The target is a DUF982 domain-containing protein from Nitrobacteraceae, or possibly one domain of it, and the binder is a nanobody (VHH) of 121 residues.

Target sequence: MGQMQRFEETEASTFTPVSLGYRQMASSLGKKASMSSDPREIRDLLDLAKSWLLLAENEELMASEARSMSARF

Starting design: QVQLVESGGGLVQAGGSLRLSCAASGYTDSIRFAGWFRQAPGKEREGVAAMGSGGTSRLYADSVKGRFTISRDKGKNTVYLQMDSLKPEDTATYYCAAIVRDPNGTNSVHWGQGTQVTVSS

Computed backbone of the complex, before any changes:
Amino acid sequence: MGQMQRFEETEASTFTPVSLGYRQMASSLGKKASMSSDPREIRDLLDLAKSWLLLAENEELMASEARSMSARF
Amino acid sequence: QVQLVESGGGLVQAGGSLRLSCAASGYTDSIRFAGWFRQAPGKEREGVAAMGSGGTSRLYADSVKGRFTISRDKGKNTVYLQMDSLKPEDTATYYCAAIVRDPNGTNSVHWGQGTQVTVSS
């Protein structure tokens, strides 16, 4: 009986299957960066991870706008 | 002001190869990311391949590792996806996407129109 508490509303509440996939990609890149000792490789991996997060956020924003036109005041 | 155009799709037999191209035009200096995505009928869009802007970092979906290779030209205006050992499961519309950072620091995602890849068994 896994009950999800839904009383808290945030921008992150509009996760989608697509955006979660992108967030998993970002997480794996961040993990690889934490295991590296090469500063150039760390920078490349973190930059790529940030890009995946931006893609995820874009998908979530589009989903939020499609569901609620009056979301924010 | 950034436009992306994919090309190179088509119909190919299983085991065959295709090379997709994504040509960028406009204010391409503002591009911070480019990668390949695909969507098969009835499925969600998924990431296929991407490469880091600063070096040789590359990321591939597990389903395509060892068969697909992402690359770019020296000017960074064209990104390629070499697709070898194609399988019927690779049938999809393939898209390139870029993240563009405008002068105000705002990021936006730009998509190409897509190119169809159909792999027959």

Every structure and outcome here comes from computation, with no affinity ever measured. Residues are numbered sequentially along each chain, not by an antibody scheme.

The starting design sits against a helical surface. Its CDR1 residue Phe33 rests on target Leu48, Ser51 and Leu55. In its framework, Phe37 meets target Tyr22, Trp52 and Leu55, Glu44 lies against target Pro17 and Val18, and Arg45 forms a salt bridge with target Glu59. In CDR2, Ala50 touches target Trp52, Ser57 touches target Asp44, and Leu59 reaches target Met25, Leu29 and Trp52. CDR3 residues Ile99, Asn107 and Val109 together cover target Ser51, Leu54, Leu55 and Asn58, while binder Arg101 sits near the like charge of target Lys50.

Each variant makes a substitution in the working design, the best so far, and is compared with it.

Problem: Is the G52Y variant predicted to be a stronger or weaker binder than the starting design?

Solution: Weaker. Binder Gly52, in CDR2, only grazes target Leu48. With tyrosine there, the complex cannot be modelled reliably, so no new contacts explain the result. The ring may be too bulky for the space.

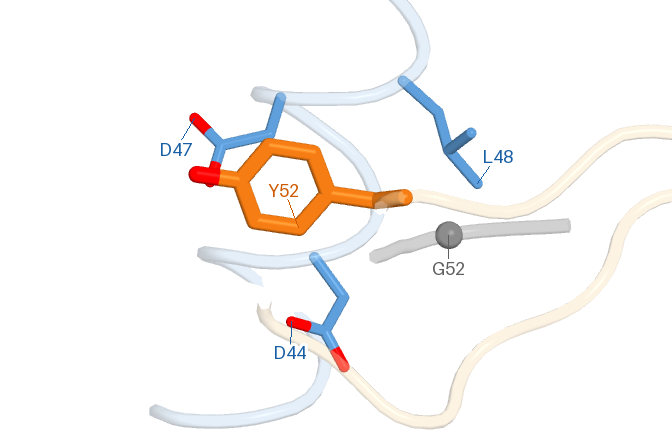
G52Y near target Asp44, Asp47 and Leu48, with the old side chain gray, the new one orange and target residues blue. Throughout, dashed lines are the polar contacts of just the one model drawn; the text follows the consensus of the predictions, so the two can differ.

Problem: Is F33S bad news for predicted binding?

Solution: Yes, predicted binding suffers badly. Binder Phe33 spreads its ring over target Leu48, Ser51 and Leu55. Small, polar serine probably cannot cover this largely hydrophobic patch, and the variant finds no dependable placement.

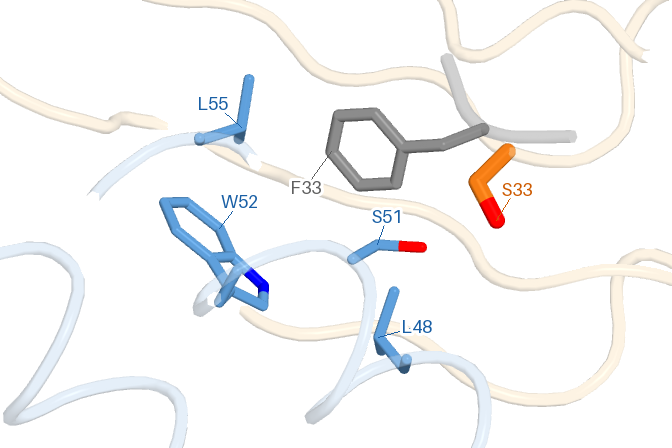
F33S laid onto the earlier design's pose, with target Leu48, Ser51, Trp52 and Leu55.

Problem: Would G52F leave the binder binding the target any differently in the model?

Solution: Yes, it is predicted to bind far more weakly. The glycine's faint contact with target Leu48 gives way to an uncertain pose. Phenylalanine lacks tyrosine's hydroxyl, so the likely trouble in both is the large ring.

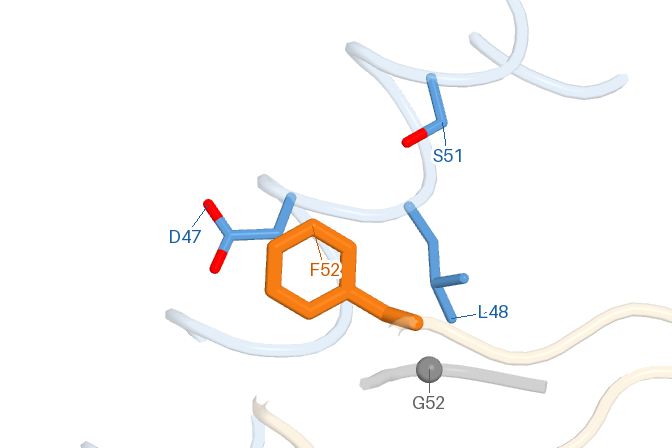
G52F beside target Asp47, Leu48 and Ser51.

Problem: If the A50V variant were built, would it be expected to beat the working design?

Solution: Probably not; it is predicted to fall short. Binder Ala50 touches target Trp52. Valine keeps that contact and reaches target Leu29 and Leu48, and binder Ala34 gains a backbone hydrogen bond to target Trp52. However, binder Phe33 loses its hold on target Leu48, Ser51 and Leu55. The extra bulk appears to displace a more valuable interaction.

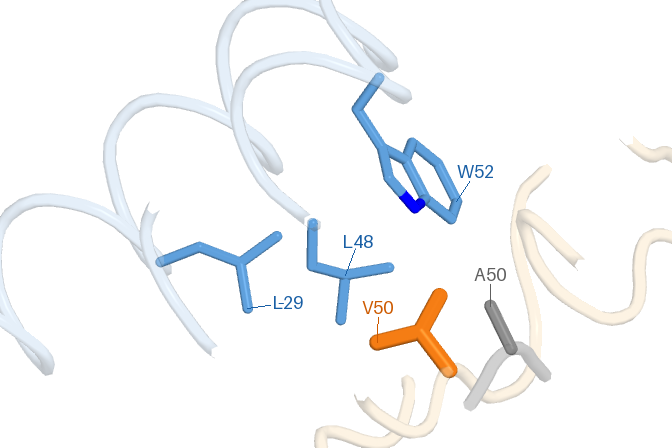
A50V among target Leu29, Leu48 and Trp52.

Problem: Does F33A reduce the binder's predicted affinity?

Solution: Yes, it reduces it sharply. Without the binder's ring against target Leu48, Ser51 and Leu55, no trustworthy pose emerges. Alanine is nonpolar, so serine's polarity was probably not the main issue: both lack the ring's broad surface.

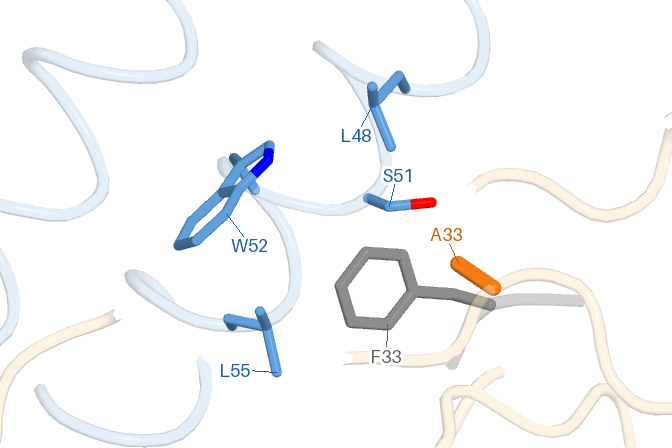
F33A superposed on the earlier design's pose, with target Leu48, Ser51, Trp52 and Leu55.

Problem: Is predicted binding lost with G55R?

Solution: No, it is preserved. Binder Gly55, in CDR2, just brushes target Asp44, and arginine does the same, forming no salt bridge despite its opposite charge. Binder Ser57 picks up a contact with target Leu48, to no clear benefit. The working design keeps glycine.

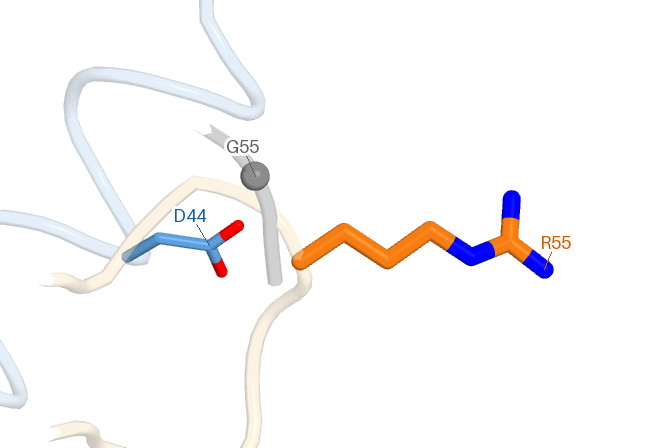
G55R near target Asp44.

Problem: Is the T56P variant predicted to be stronger or weaker than the working design?

Solution: Neither, it is about on par. At this CDR2 position, threonine and proline both make only glancing contact with target Asp44. The loop seems to tolerate proline's rigidity without profiting from it, and the substitution is not kept.

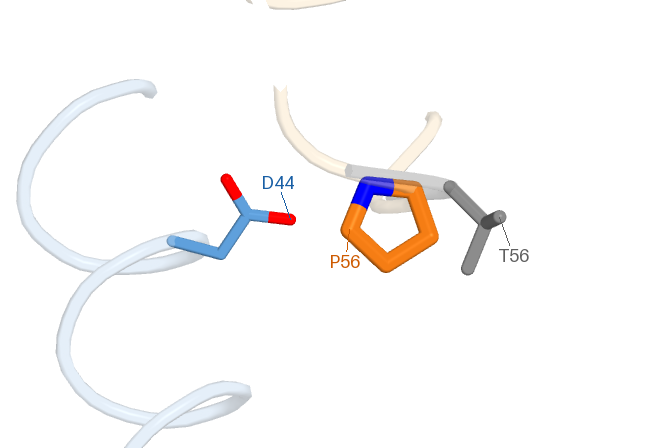
T56P near target Asp44.

Problem: Does T56R spell trouble for predicted binding?

Solution: No, predicted binding rises. Where threonine hardly reached target Asp44, binder Arg56 makes a backbone hydrogen bond to it, lies against it and target Arg40, and forms a salt bridge with target Asp38. A long, positive side chain plausibly suits this mostly acidic stretch, despite the like charge on target Arg40. T56R enters the working design.

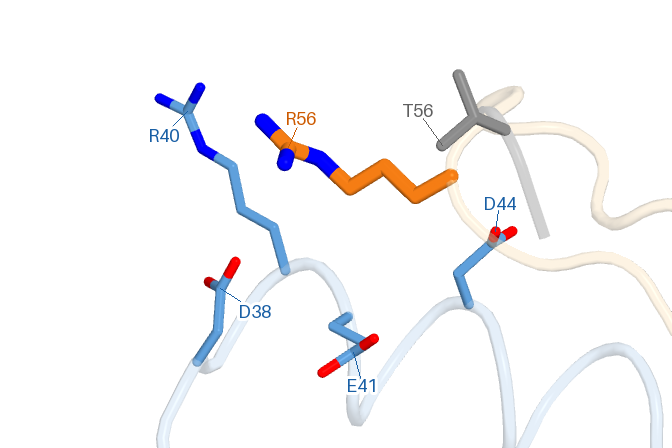
T56R with target Asp38, Arg40, Glu41 and Asp44.

Problem: Would S53Y make any difference to modelled binding?

Solution: No, essentially none. Binder Ser53, in CDR2, skims target Asp44, whereas Tyr53 makes a backbone hydrogen bond to it. The ring itself finds no evident packing partner, which may explain why little changes. Serine stays.

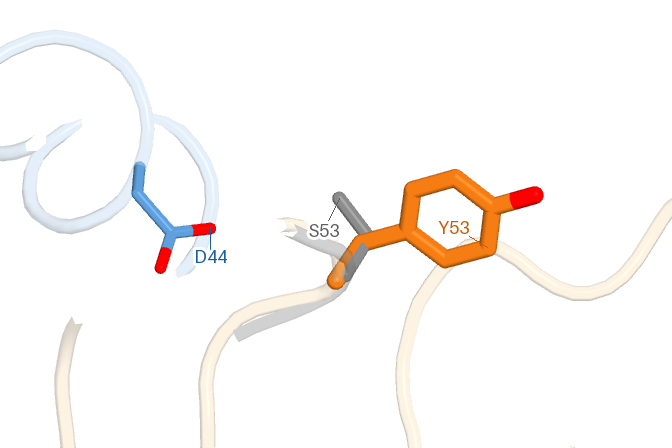
S53Y beside target Asp44.

Problem: Would a G54E variant be expected to outdo the working design?

Solution: Probably not; they are predicted to be even. Binder Gly54, in CDR2, already has a backbone hydrogen bond to target Asp44. Glutamate keeps it and adds some packing there, though an acid has little obvious to offer another acid. The substitution is set aside.

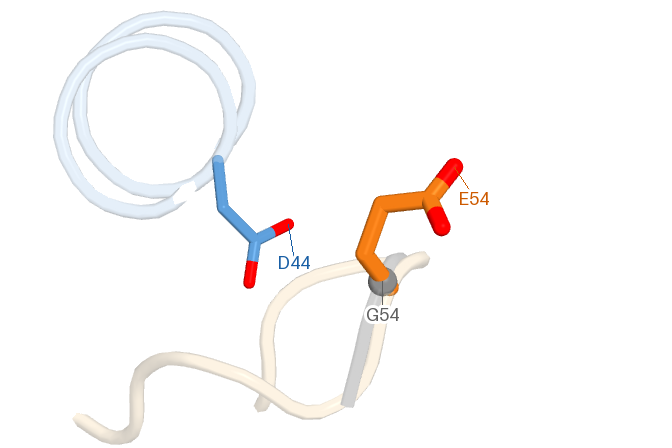
G54E beside target Asp44.

Problem: Does S57G lower the predicted affinity?

Solution: No, it leaves it about as is. In the working design, binder Ser57 hydrogen-bonds to target Asp44 through both backbone and side chain, and rests against target Asp44 and Leu45. Glycine retains only the backbone bond, and binder Leu59 leaves target Trp52. Meanwhile, binder Gly55 gains a backbone hydrogen bond to target Asp44 and binder Arg56 meets target Glu41, perhaps offsetting the losses. Serine is retained.

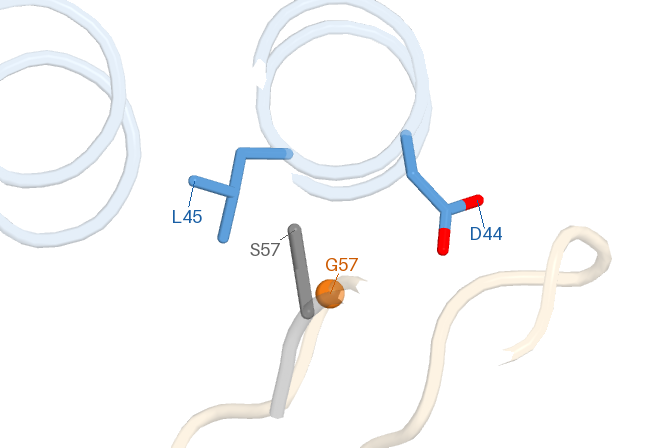
S57G with target Asp44 and Leu45, the old binder laid onto the new pose.

Problem: Does R32Q cost any predicted binding?

Solution: Yes, predicted binding declines. Binder Arg32, in CDR1, has only a marginal contact with target Ser51, and glutamine makes no consistent contact at all. So small a change does not explain the drop, although arginine might support the loop or contribute through its charge.

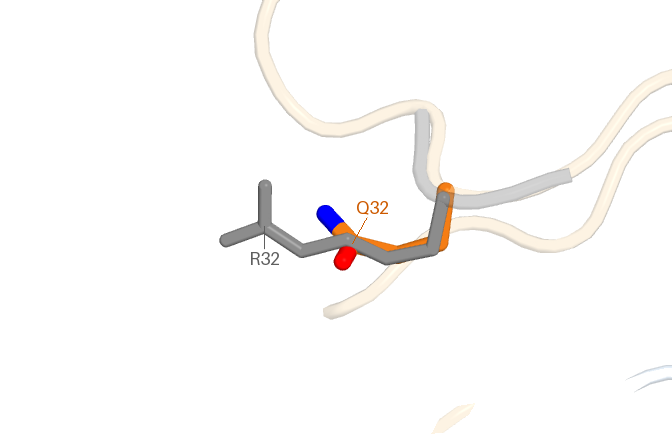
R32Q, with no target residue close enough to be drawn.

Problem: Is the G55T variant a stronger or weaker binder in the prediction?

Solution: Weaker. Binder Gly55 grazed target Asp44, but threonine has no lasting contact with the target. Binder Arg56 also loses its backbone hydrogen bond to target Asp44, and binder Ser57 comes away from target Leu45. Since the larger arginine was tolerated here before T56R, threonine's branching near the backbone, which could reshape the loop, is a likelier cause than size.

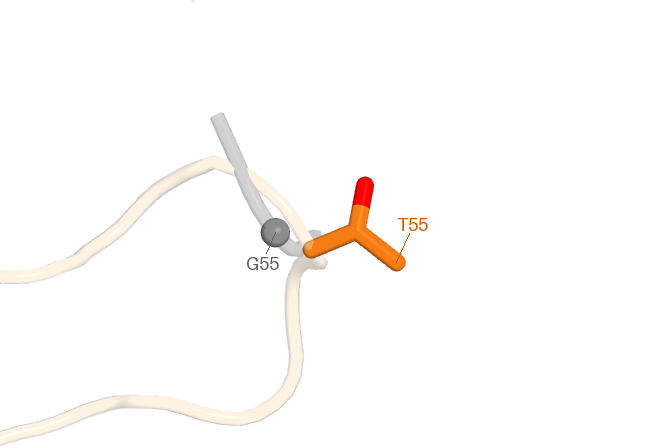
G55T, with no target residue within drawing range.

Problem: With T56R now in place, is F33S bad news for predicted binding?

Solution: Yes, predicted binding again falls steeply. Binder Phe33 now touches target Trp52 as well as Leu48, Ser51 and Leu55, and serine leaves the pose unresolved. The added CDR2 contacts apparently cannot stand in for this ring.

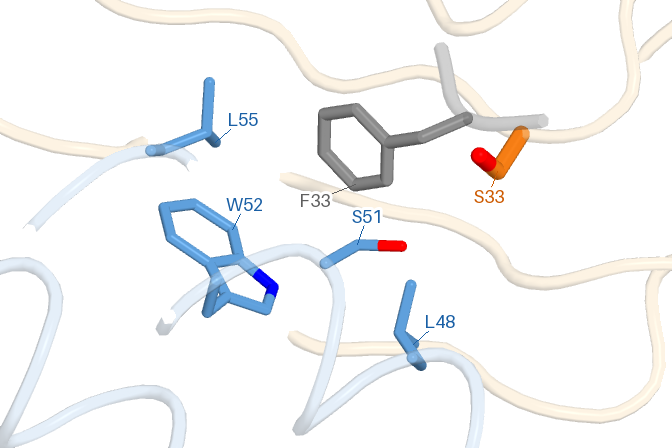
F33S in the T56R background, laid onto the earlier design's pose, with target Leu48, Ser51, Trp52 and Leu55.

Problem: Would A50F change how the binder is predicted to bind?

Solution: Yes, it is predicted to bind far more weakly. Alanine fits against target Trp52, but phenylalanine yields no credible model of the complex. Taken with A50V, this suggests a tight space where increasing bulk does increasing harm.

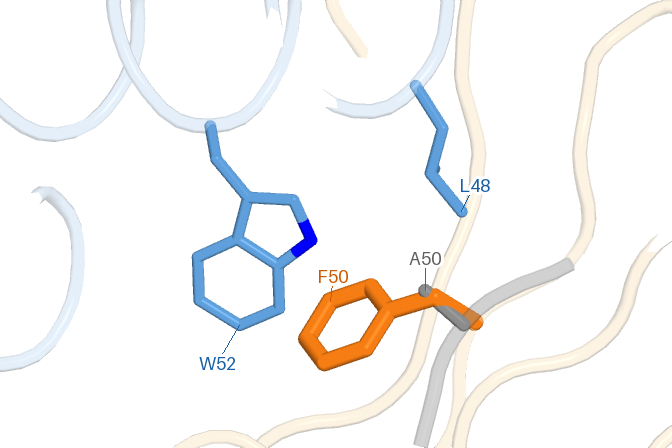
A50F next to target Leu48 and Trp52.

Problem: If G52D were built, would it be expected to beat the working design?

Solution: Probably not; it is predicted to fall far short. Binder Gly52 lightly touches target Asp44 and Leu48, and aspartate puts a negative charge close to that of target Asp44. Binder Arg56 trades its backbone hydrogen bond to target Asp44 for a salt bridge, but repulsion between the acids likely dominates.

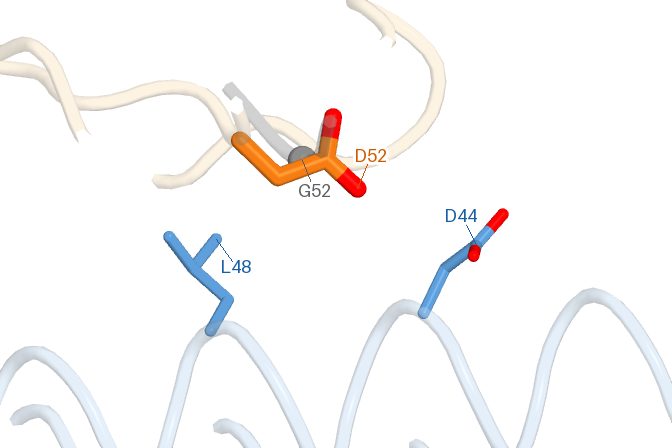
G52D near target Asp44 and Leu48.

Problem: Does G52V reduce the predicted affinity?

Solution: No, it raises it. Where glycine scarcely met target Asp44 and Leu48, binder Val52 nestles against target Asp47 and Leu48. The gain comes even though binder Phe33 and Ala50 lose contact with target Trp52, and binder Ser57 with target Leu45. Valine seems to fill the gap without a ring's bulk or aspartate's charge. G52V joins T56R in the working design.

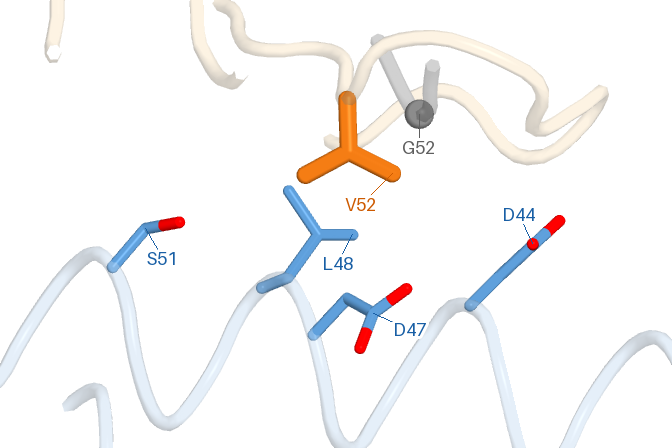
G52V with target Asp44, Asp47, Leu48 and Ser51, the old binder laid onto the new pose.

Problem: Is predicted binding lost with S57T?

Solution: No, it is gained. Like serine, binder Thr57 sits against target Asp44 and hydrogen-bonds to it through both backbone and side chain. The new contact lies elsewhere, between binder Leu59 and target Leu48. Threonine's added methyl may settle the loop into a closer fit, though its own contacts do not account for the gain. S57T is carried forward.

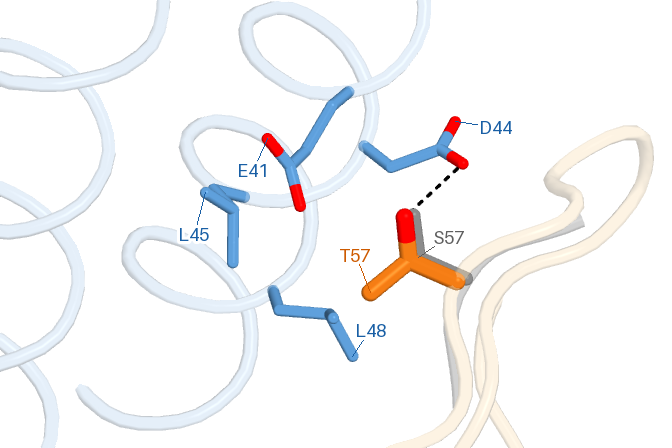
S57T with target Glu41, Asp44, Leu45 and Leu48.

Problem: Is the N107Y variant predicted to be stronger or weaker than the working design?

Solution: Neither, it is about level. Binder Asn107, in CDR3, rests on target Leu54. Tyrosine keeps that contact and also lies along target Lys50 and hydrogen-bonds to it, but binder Leu59 loses target Leu48. Gain and loss may cancel, and asparagine stays.

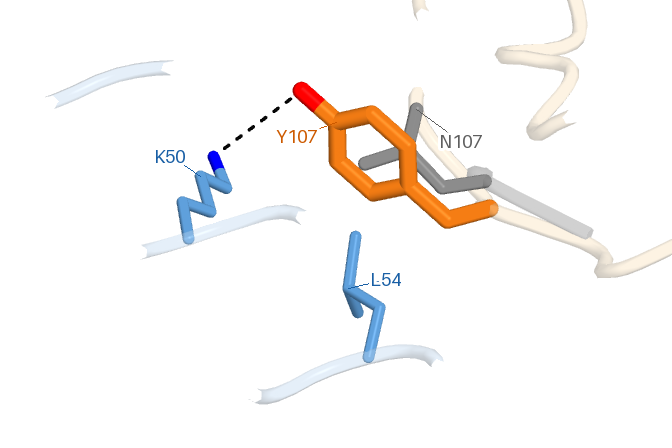
N107Y with target Lys50 and Leu54.

The best design overall is G52V/T56R/S57T. It is predicted to bind far better than the starting design, and its interface is modelled with confidence.

Final design: QVQLVESGGGLVQAGGSLRLSCAASGYTDSIRFAGWFRQAPGKEREGVAAMVSGGRTRLYADSVKGRFTISRDKGKNTVYLQMDSLKPEDTATYYCAAIVRDPNGTNSVHWGQGTQVTVSS

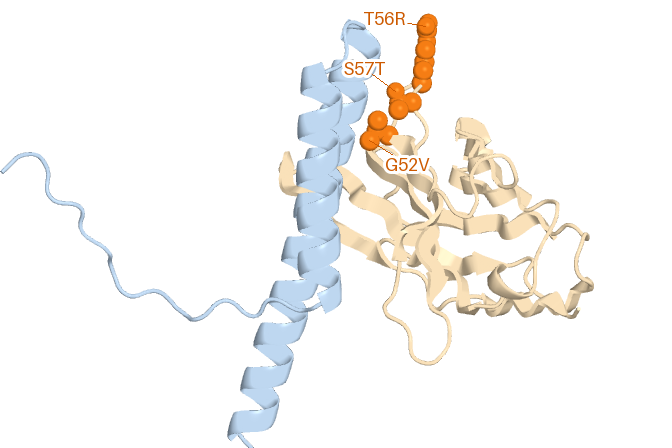
The whole final complex, with the target pale blue, the binder pale orange and the side chains that differ from the start as orange spheres.

The predictions favor a binder that covers the target's hydrophobic helical face and hydrogen-bonds to Asp44 at its edge. Binder position 33 needs a broad side chain such as phenylalanine over target Leu48, Ser51 and Leu55. Binder Phe37, Glu44, Arg45, Leu59, Ile99 and Val109 also carry the interface, though none was varied.

In CDR2, the predictions favor compact, nonpolar valine at 52 against target Asp47 and Leu48, arginine at 56, and threonine at 57 bonded to target Asp44. In the final model, binder Arg56 keeps its backbone hydrogen bond to target Asp44 but not its salt bridge to target Asp38, so its benefit may not rest on charge pairing alone.

On the binder, the predictions argue against shrinking Phe33, enlarging Ala50, putting a ring or an acid at 52, placing threonine at 55, or exchanging Arg32 for glutamine. The added contacts at binder positions 53, 54 and 107 bring no clear predicted gain, so a new contact is best judged alongside what happens to the rest of the interface.